Recognition of a Mucilaginibacter lysozyme by a nanobody

The site on this lysozyme is a largely helical surface where alanines and leucines lie among charged side chains and exposed peptide groups. A binder must cover the nonpolar patch without crowding it or stranding the polar groups nearby.

Target: MVKRQRRDAGVWTIGYGSIRYHDGKQVKPGDQLASEVQADALFRNTMGQYEDAVNQAVKVPLTQNQFDALVSFTYNEGTGALQGSTLLVKLNEKNYTEAAAHFLAWDKITDPKTGNKIICDTLVQRRREESQLFLAA

Starting nanobody: QVQLVESGGGLVQAGGSLRLSCAASGSTSGLNIMGWYRQAPGKQRDFLAVITYSGITIYADSVKGRFTISRDNAKNTAYLQMNSLKVEDTAVYYCAAKTHSDDEFSYWGQGTQVTVSS

Co-folded model of the target and the binder:
Amino acid sequence: MVKRQRRDAGVWTIGYGSIRYHDGKQVKPGDQLASEVQADALFRNTMGQYEDAVNQAVKVPLTQNQFDALVSFTYNEGTGALQGSTLLVKLNEKNYTEAAAHFLAWDKITDPKTGNKIICDTLVQRRREESQLFLAA
Amino acid sequence: QVQLVESGGGLVQAGGSLRLSCAASGSTSGLNIMGWYRQAPGKQRDFLAVITYSGITIYADSVKGRFTISRDNAKNTAYLQMNSLKVEDTAVYYCAAKTHSDDEFSYWGQGTQVTVSS
Repeated sequence: MVKRQRRDAGVWTIGYGSIRYHDGKQVKPGDQLASEVQADALFRNTMGQYEDAVNQAVKVPLTQNQFDALVSFTYNEGTGALQGSTLLVKLNEKNYTEAAAHFLAWDKITDPKTGNKIICDTLVQRRREESQLFLAA
Repeated sequence: QVQLVESGGGLVQAGGSLRLSCAASGSTSGLNIMGWYRQAPGKQRDFLAVITYSGITIYADSVKGRFTISRDNAKNTAYLQMNSLKVEDTAVYYCAAKTHSDDEFSYWGQGTQVTVSS
């Protein structure tokens, strides 16, 4: 069975970037390569459970972009959020464009003081990027 | 509780335009996403477009480029500008809305008929 995986582990804000020493010098080629390989391996190991959750929950064909968007969502919101979502319901009906719209609903955090949901601008932007990636086919 | 009322439907010739409005009333402070669907006779309800409170939009491929969703948050009103109308756009058009606490549309309007003649 072919397991779907994220195409680009560093596309989302998970910590890939230019590595610099305290004095501002860039990490040399050997250092950067080893560190990037180690970071990529740790990221892929961590992401495996979310990739598995998407593969188990989705019963319809996905493009690589759609898979990556769903893994990003599932990592951020949790496997339970995916499993209980209207996004998943519409997706499994092959209503891909409507499913993409349901990413946008997940834009709030719970205020720990009041228990009320409040809009989180970081999530608004993340959901926009995920829905755009999902629709890019 | 939120009530949605659509207006602006009617009869129009192919190639023409209509602008639908959806006014929300009641407990509107929690409105998050507003959207438009349609249902033609004998068919399932089709997704057309959504718009978030911040103005992010998604369109179904069948209407992209011809239909534009917008909203006026101060009036709690969403709009659907429909251009280059085709006979196959004939349907009852429904407004839908969800609050920030729901992950599906909980509020629906009564629908407004749009009829496109050739």

All structures and binding outcomes here are model predictions, and experiments could tell a different story. Numbering runs sequentially along each chain, without antibody conventions. Mutations are in the binder, and three-letter names denote target residues unless marked otherwise. Each mutant is compared with its parent, the best design so far.

1. Valine 50 to phenylalanine and isoleucine 56 to proline alter CDR2, where the valine touches Ala101 and the isoleucine Leu104 and Arg128. The mutant badly underperforms in silico, with no reliable pose. The ring may crowd Ala101, or proline may distort the loop.

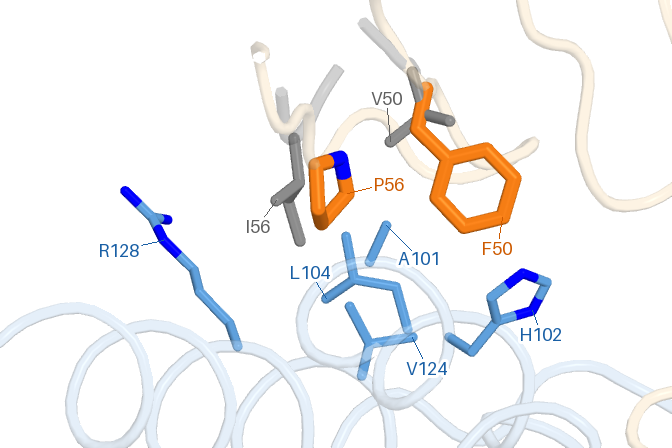
Valine 50 to phenylalanine and isoleucine 56 to proline near Ala101, Leu104 and Arg128, with old side chains gray, new ones orange and target residues blue. Here and below, any dashes link polar atoms that lie close in one sampled model; only those that persist from model to model count as bonds in the text.

2. Isoleucine 33 to arginine changes a CDR1 contact with Leu104 and Ala105; isoleucine 58 to leucine changes a CDR2 contact with Ala100, Ala101, Leu104 and Leu135. This is a far poorer predicted binder, and its placement is uncertain. Burying a charge against hydrocarbon is a plausible cost, though the leucine could contribute.

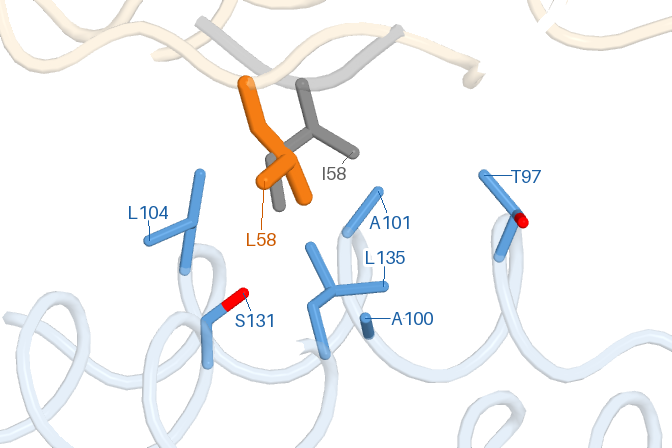
Isoleucine 58 to leucine beside Ala100, Ala101, Leu104 and Leu135.

3. Isoleucine 58 to valine shortens that same side chain, while histidine 100 to lysine replaces a CDR3 contact with Lys108 and Lys117. The calculation favors the mutant, which becomes the parent. Valine keeps all but Ala100, and lysine finds no steady partner. The binder's Ser54 now meets Val124, its Lys98 leaves Ala105 to hydrogen-bond with His102, and its Ser101 bonds to the Ala105 backbone, suggesting a subtle reseating.

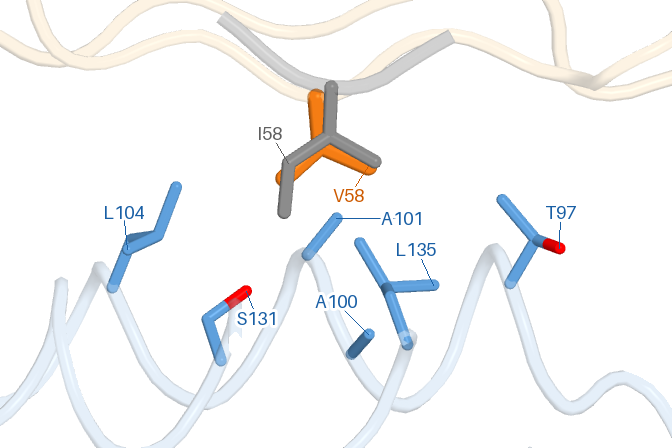
Isoleucine 58 to valine beside Ala101, Leu104 and Leu135.

4. Isoleucine 33 to leucine reshapes the contact with Leu104 and Ala105, and aspartate 102 to serine removes a CDR3 charge resting on Trp106. The pair outperforms the parent in silico and is carried forward. Leucine additionally reaches His102, while serine retains Trp106 and hydrogen-bonds through its backbone to Thr86. Either better packing or a better anchored loop could account for the gain.

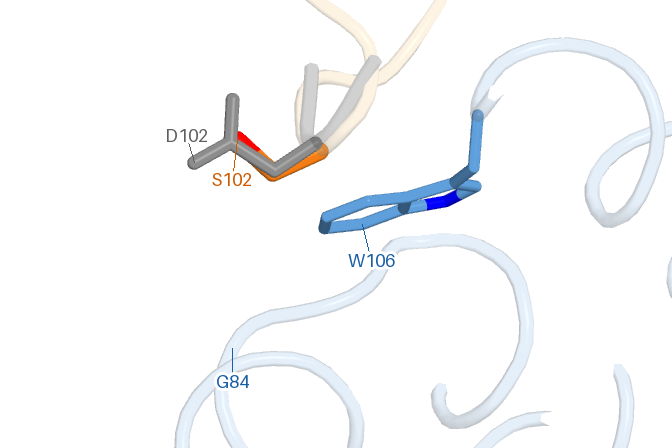
Aspartate 102 to serine near Gly84 and Trp106.

5. Leucine 33 to isoleucine restores the original residue against His102, Leu104 and Ala105; tyrosine 53 to phenylalanine removes a hydroxyl from the CDR2 ring touching Ile119. The mutant is strongly disfavored by the calculation, which settles on no pose. The contacts do not explain so large a response to such conservative changes.

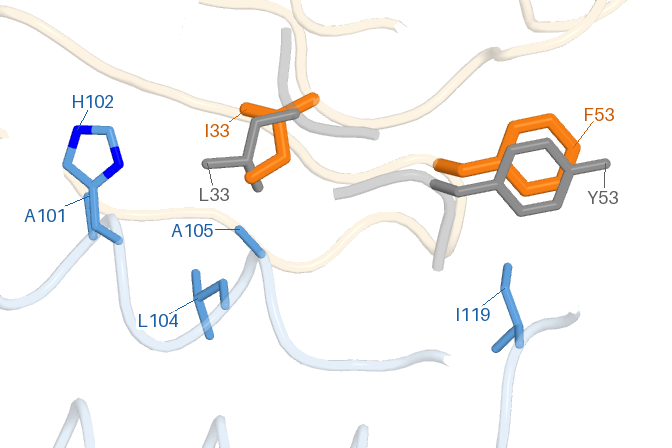
Leucine 33 to isoleucine and tyrosine 53 to phenylalanine, with His102, Leu104, Ala105 and Ile119.

6. Valine 50 to tryptophan enlarges the residue over Ala101, and serine 101 to tyrosine enlarges one that packs and hydrogen-bonds at Ala105 and Trp106. A much poorer predicted binder results, without a dependable pose. Either ring may be too large for the space it inherits.

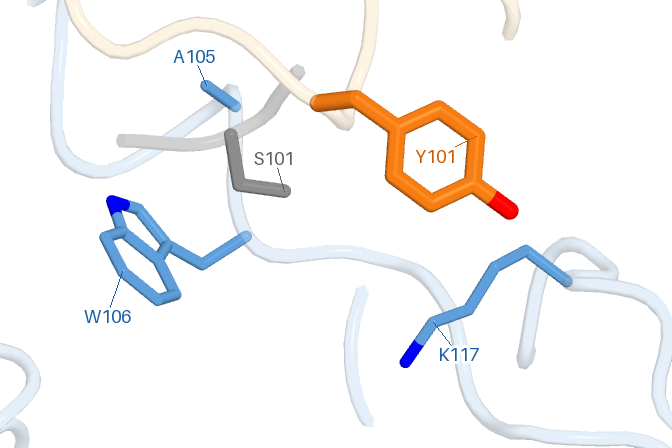
Serine 101 to tyrosine, overlaid on the parent's pose, near Ala105 and Trp106.

7. Asparagine 32 to aspartate charges a CDR1 residue that hydrogen-bonds to the Ala105 backbone; threonine 52 to asparagine alters a CDR2 contact with Leu104. This better predicted binder becomes the parent. Aspartate forms a salt bridge with Lys108, despite lying near Asp107, and asparagine adds a hydrogen bond to the Leu104 backbone. The binder's Asp103 gains bonds to Thr86 and its Lys100 meets Lys108, while its Lys98 and Ser101 lose their bonds to His102 and Ala105. The new polar pairings probably outweigh these losses.

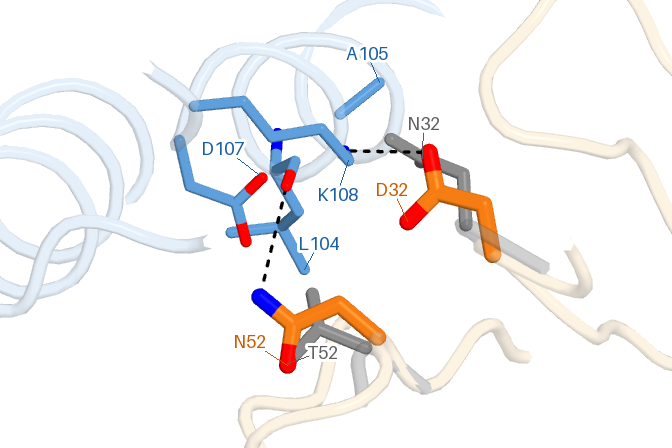
Asparagine 32 to aspartate and threonine 52 to asparagine, with Leu104, Ala105, Asp107 and Lys108.

8. Tyrosine 53 to arginine and lysine 100 to valine replace the residues lying against Ile119 and Lys108, respectively. The mutant performs about as well in silico, and the parent stays. Both contacts survive, suggesting that neither position demands a particular chemistry.

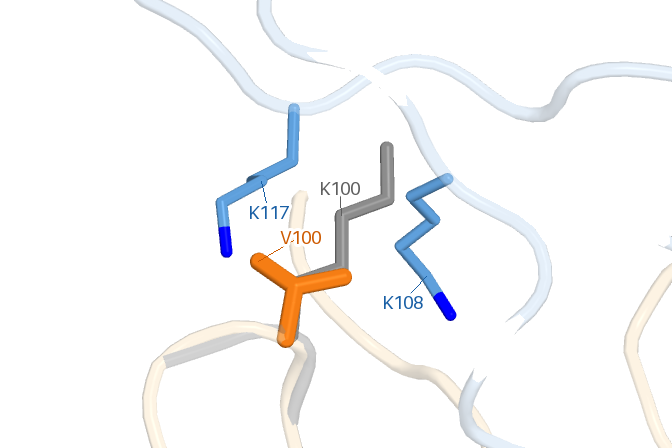
Lysine 100 to valine near Lys108 and Lys117.

9. Valine 50 to methionine lengthens the side chain on Ala101, and lysine 100 to glutamate reverses the charge beside Lys108. The calculation shows no clear preference, so neither is kept. Methionine also reaches His102, perhaps accommodated by its flexibility. Glutamate touches Lys108 without forming a salt bridge.

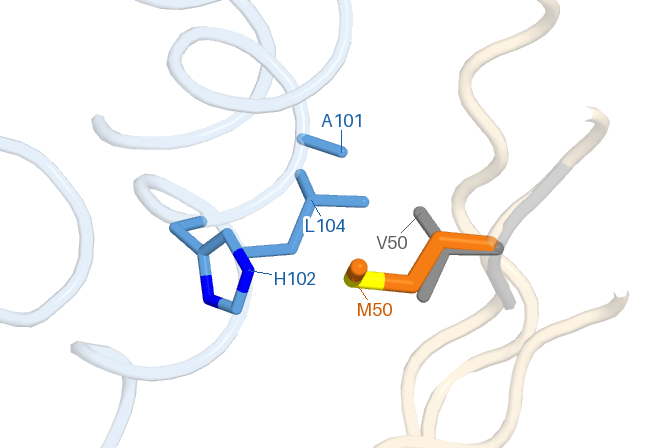
Valine 50 to methionine beside Ala101 and His102.

10. Leucine 33 to tryptophan puts an indole at the contact with Leu104 and Ala105; glutamate 104 to serine shortens a CDR3 residue that only grazes Thr86. The mutant underperforms severely in silico and cannot be placed with confidence. Crowding by tryptophan seems the likelier cause, since the glutamate makes so little contact.

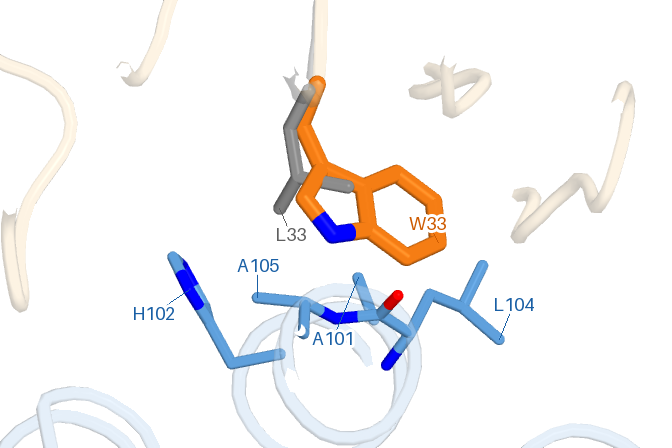
Leucine 33 to tryptophan, overlaid on the parent's pose, near Leu104 and Ala105.

11. Valine 50 to alanine trims the contact with Ala101, and aspartate 103 to glutamate extends a CDR3 residue that touches Ser85 and hydrogen-bonds to Thr86. Predicted binding is essentially unchanged, and the parent remains. Alanine scarcely reaches Ala101; glutamate keeps only the backbone bond to Thr86 and gains Trp106. The aspartate's side-chain bonds thus appear replaceable.

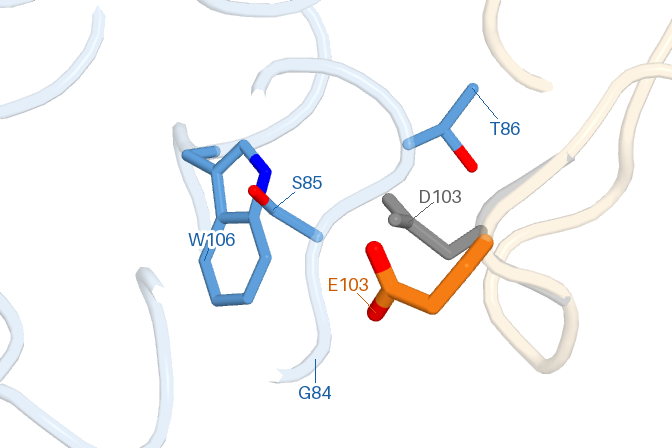
Aspartate 103 to glutamate near Ser85, Thr86 and Trp106.

12. Leucine 33 to methionine changes the residue on Leu104 and Ala105, while valine 58 to phenylalanine enlarges the one on Ala101, Leu104 and Leu135. The calculation heavily disfavors the pair. Methionine keeps its partners, but phenylalanine gives up Leu104 and reaches Thr97 and Ala100. The binder's Val50 loses Ala101 and its Asn52 loses Leu104, as though the ring were propping CDR2 off the helix.

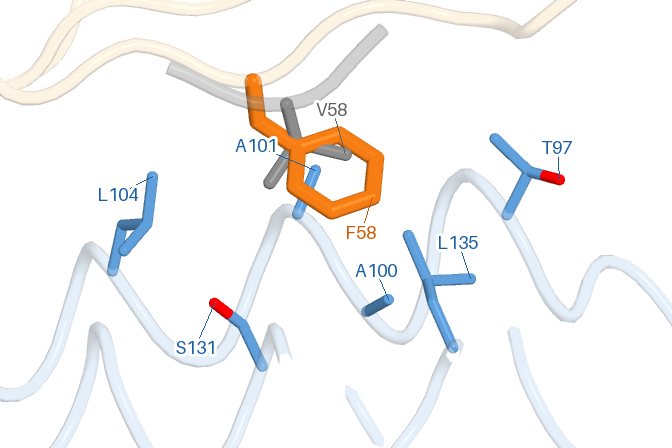
Valine 58 to phenylalanine among Thr97, Ala100, Ala101, Leu104 and Leu135.

13. Aspartate 32 to arginine reverses the charge paired with Lys108, and glutamate 104 to threonine alters the faint contact with Thr86. The mutant is a poorer predicted binder. Arginine hydrogen-bonds to the Ala105 backbone and threonine's backbone to Thr86, but the salt bridge gives way to neighboring positive charges, a likely reason for the decline.

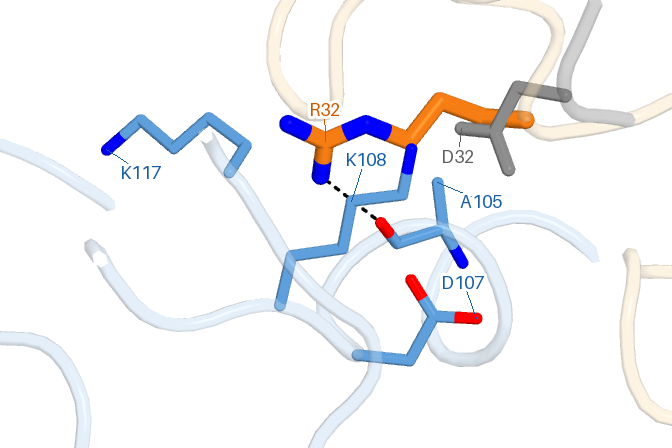
Aspartate 32 to arginine near Ala105, Asp107 and Lys108.

14. Tyrosine 53 to phenylalanine recurs at Ile119, now with lysine 100 to aspartate beside Lys108. The mutant is level with the parent in silico and is set aside. Phenylalanine holds Ile119, so losing the hydroxyl is tolerable in this setting. Aspartate forms a salt bridge with Lys108 to no evident benefit, perhaps because the binder's Asp32 already supplies a countercharge.

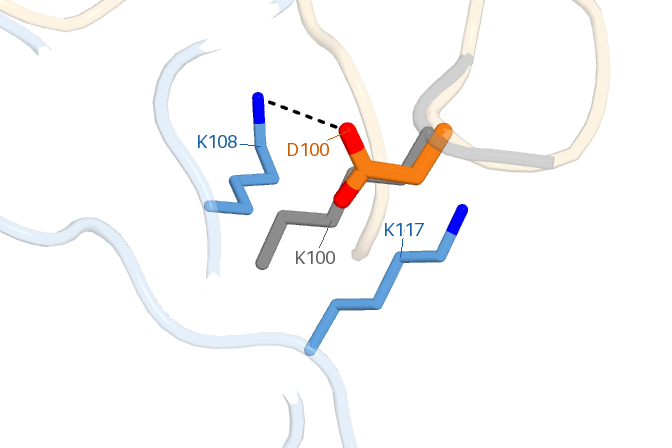
Lysine 100 to aspartate near Lys108 and Lys117.

15. Valine 50 to glutamate brings a charge to Ala101, and phenylalanine 105 to leucine removes the CDR3 ring resting on His102. Predicted binding is far poorer. The nanobody adopts another pose, with glutamate bonded to the Thr79 backbone and leucine against Trp12 and Arg20. The original site may reject a buried carboxylate, need the ring, or both.

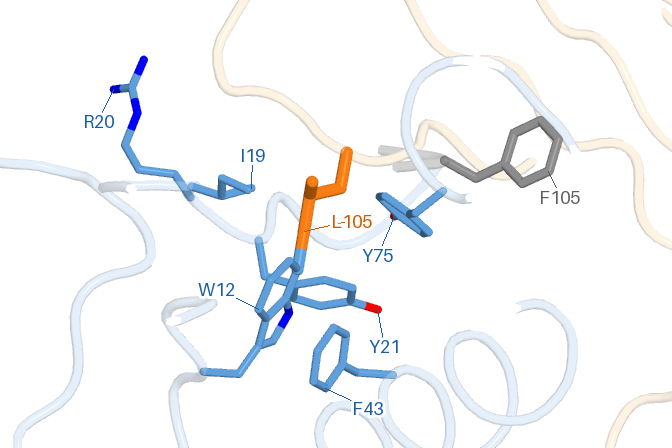
Phenylalanine 105 to leucine near Trp12 and Arg20, with the parent overlaid on the mutant's pose.

16. Asparagine 52 to lysine replaces the amide bonded to the Leu104 backbone, while valine 58 to phenylalanine again enlarges the contact with Ala101, Leu104 and Leu135. The calculation strongly disfavors this mutant and yields no trustworthy pose. Both mutants with phenylalanine here fare badly, which suggests limited room, although lysine may also interfere.

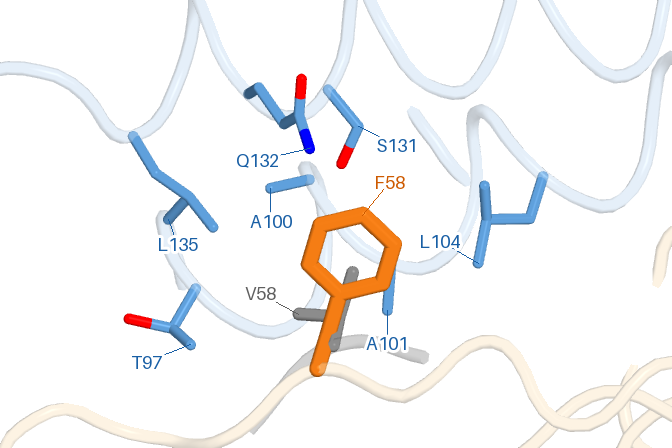
Valine 58 to phenylalanine near Ala101, Leu104 and Leu135.

17. Tyrosine 53 to leucine changes the contact with Ile119, and tyrosine 59 to phenylalanine changes a CDR2 residue that brushes Thr97. The mutant is neither favored nor disfavored by the calculation, leaving the parent in place. Both contacts persist, so Ile119 apparently needs no aromatic partner.

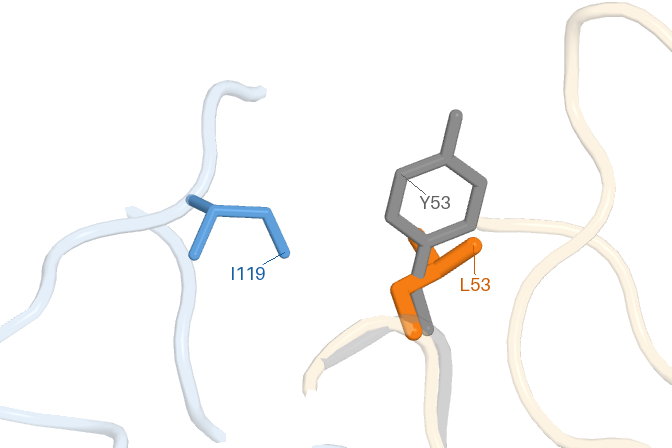
Tyrosine 53 to leucine beside Ile119.

18. Asparagine 52 to arginine replaces the hydrogen-bonding partner of Leu104, and lysine 100 to histidine restores the starting residue beside Lys108. The mutant underperforms by a wide margin in silico, with no well-defined pose. Because position 100 accepts varied side chains, the long, charged arginine is the stronger suspect.

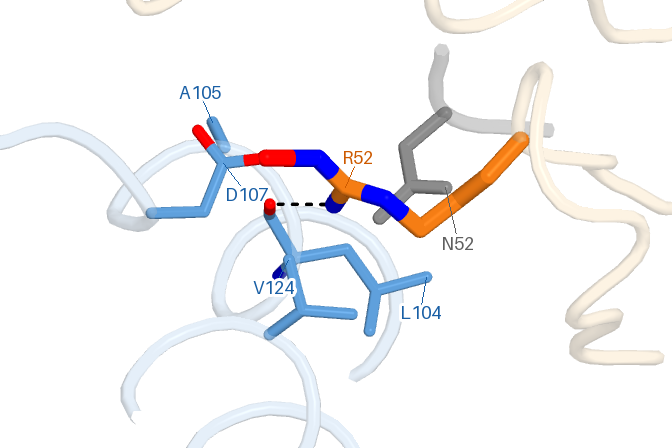
Asparagine 52 to arginine near Leu104, Ala105, Asp107 and Val124.

The best design is mutant 7, a far better predicted binder than the starting nanobody, with a confidently modelled interface. It carries the binder residues Asp32, Leu33, Asn52, Val58, Lys100 and Ser102.

Final nanobody: QVQLVESGGGLVQAGGSLRLSCAASGSTSGLDLMGWYRQAPGKQRDFLAVINYSGITVYADSVKGRFTISRDNAKNTAYLQMNSLKVEDTAVYYCAAKTKSSDEFSYWGQGTQVTVSS

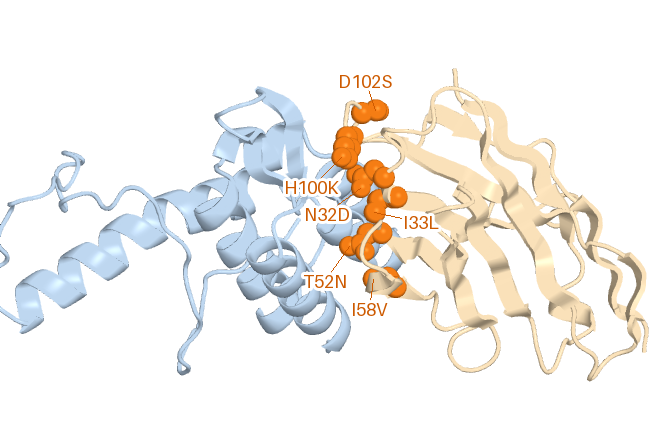
The final complex, with the target pale blue, the binder pale orange and side chains that differ from the start as orange spheres.

The predictions favor modest aliphatic side chains over Ala101, Leu104, Ala105 and Leu135: leucine at binder position 33, valine at 58, and valine, alanine or methionine at 50. Around these, the binder's Ile56 covers Leu104, Val124 and Arg128, its Phe105 rests on His102, and its framework Tyr37 and Phe47 engage Glu98, though none of these is varied alone.

At the polar margin, the favored design offers aspartate at 32 to Lys108, a compact amide at 52 to the Leu104 backbone, and backbone hydrogen bonding at 103 to Thr86. Binder positions 53 and 100 accept varied chemistry. Since every mutant pairs two changes, individual assignments remain inferences, but the calculations argue against aromatic bulk at 33, 50 and 58, charge at 33 and 50, and long positive side chains at 32 and 52.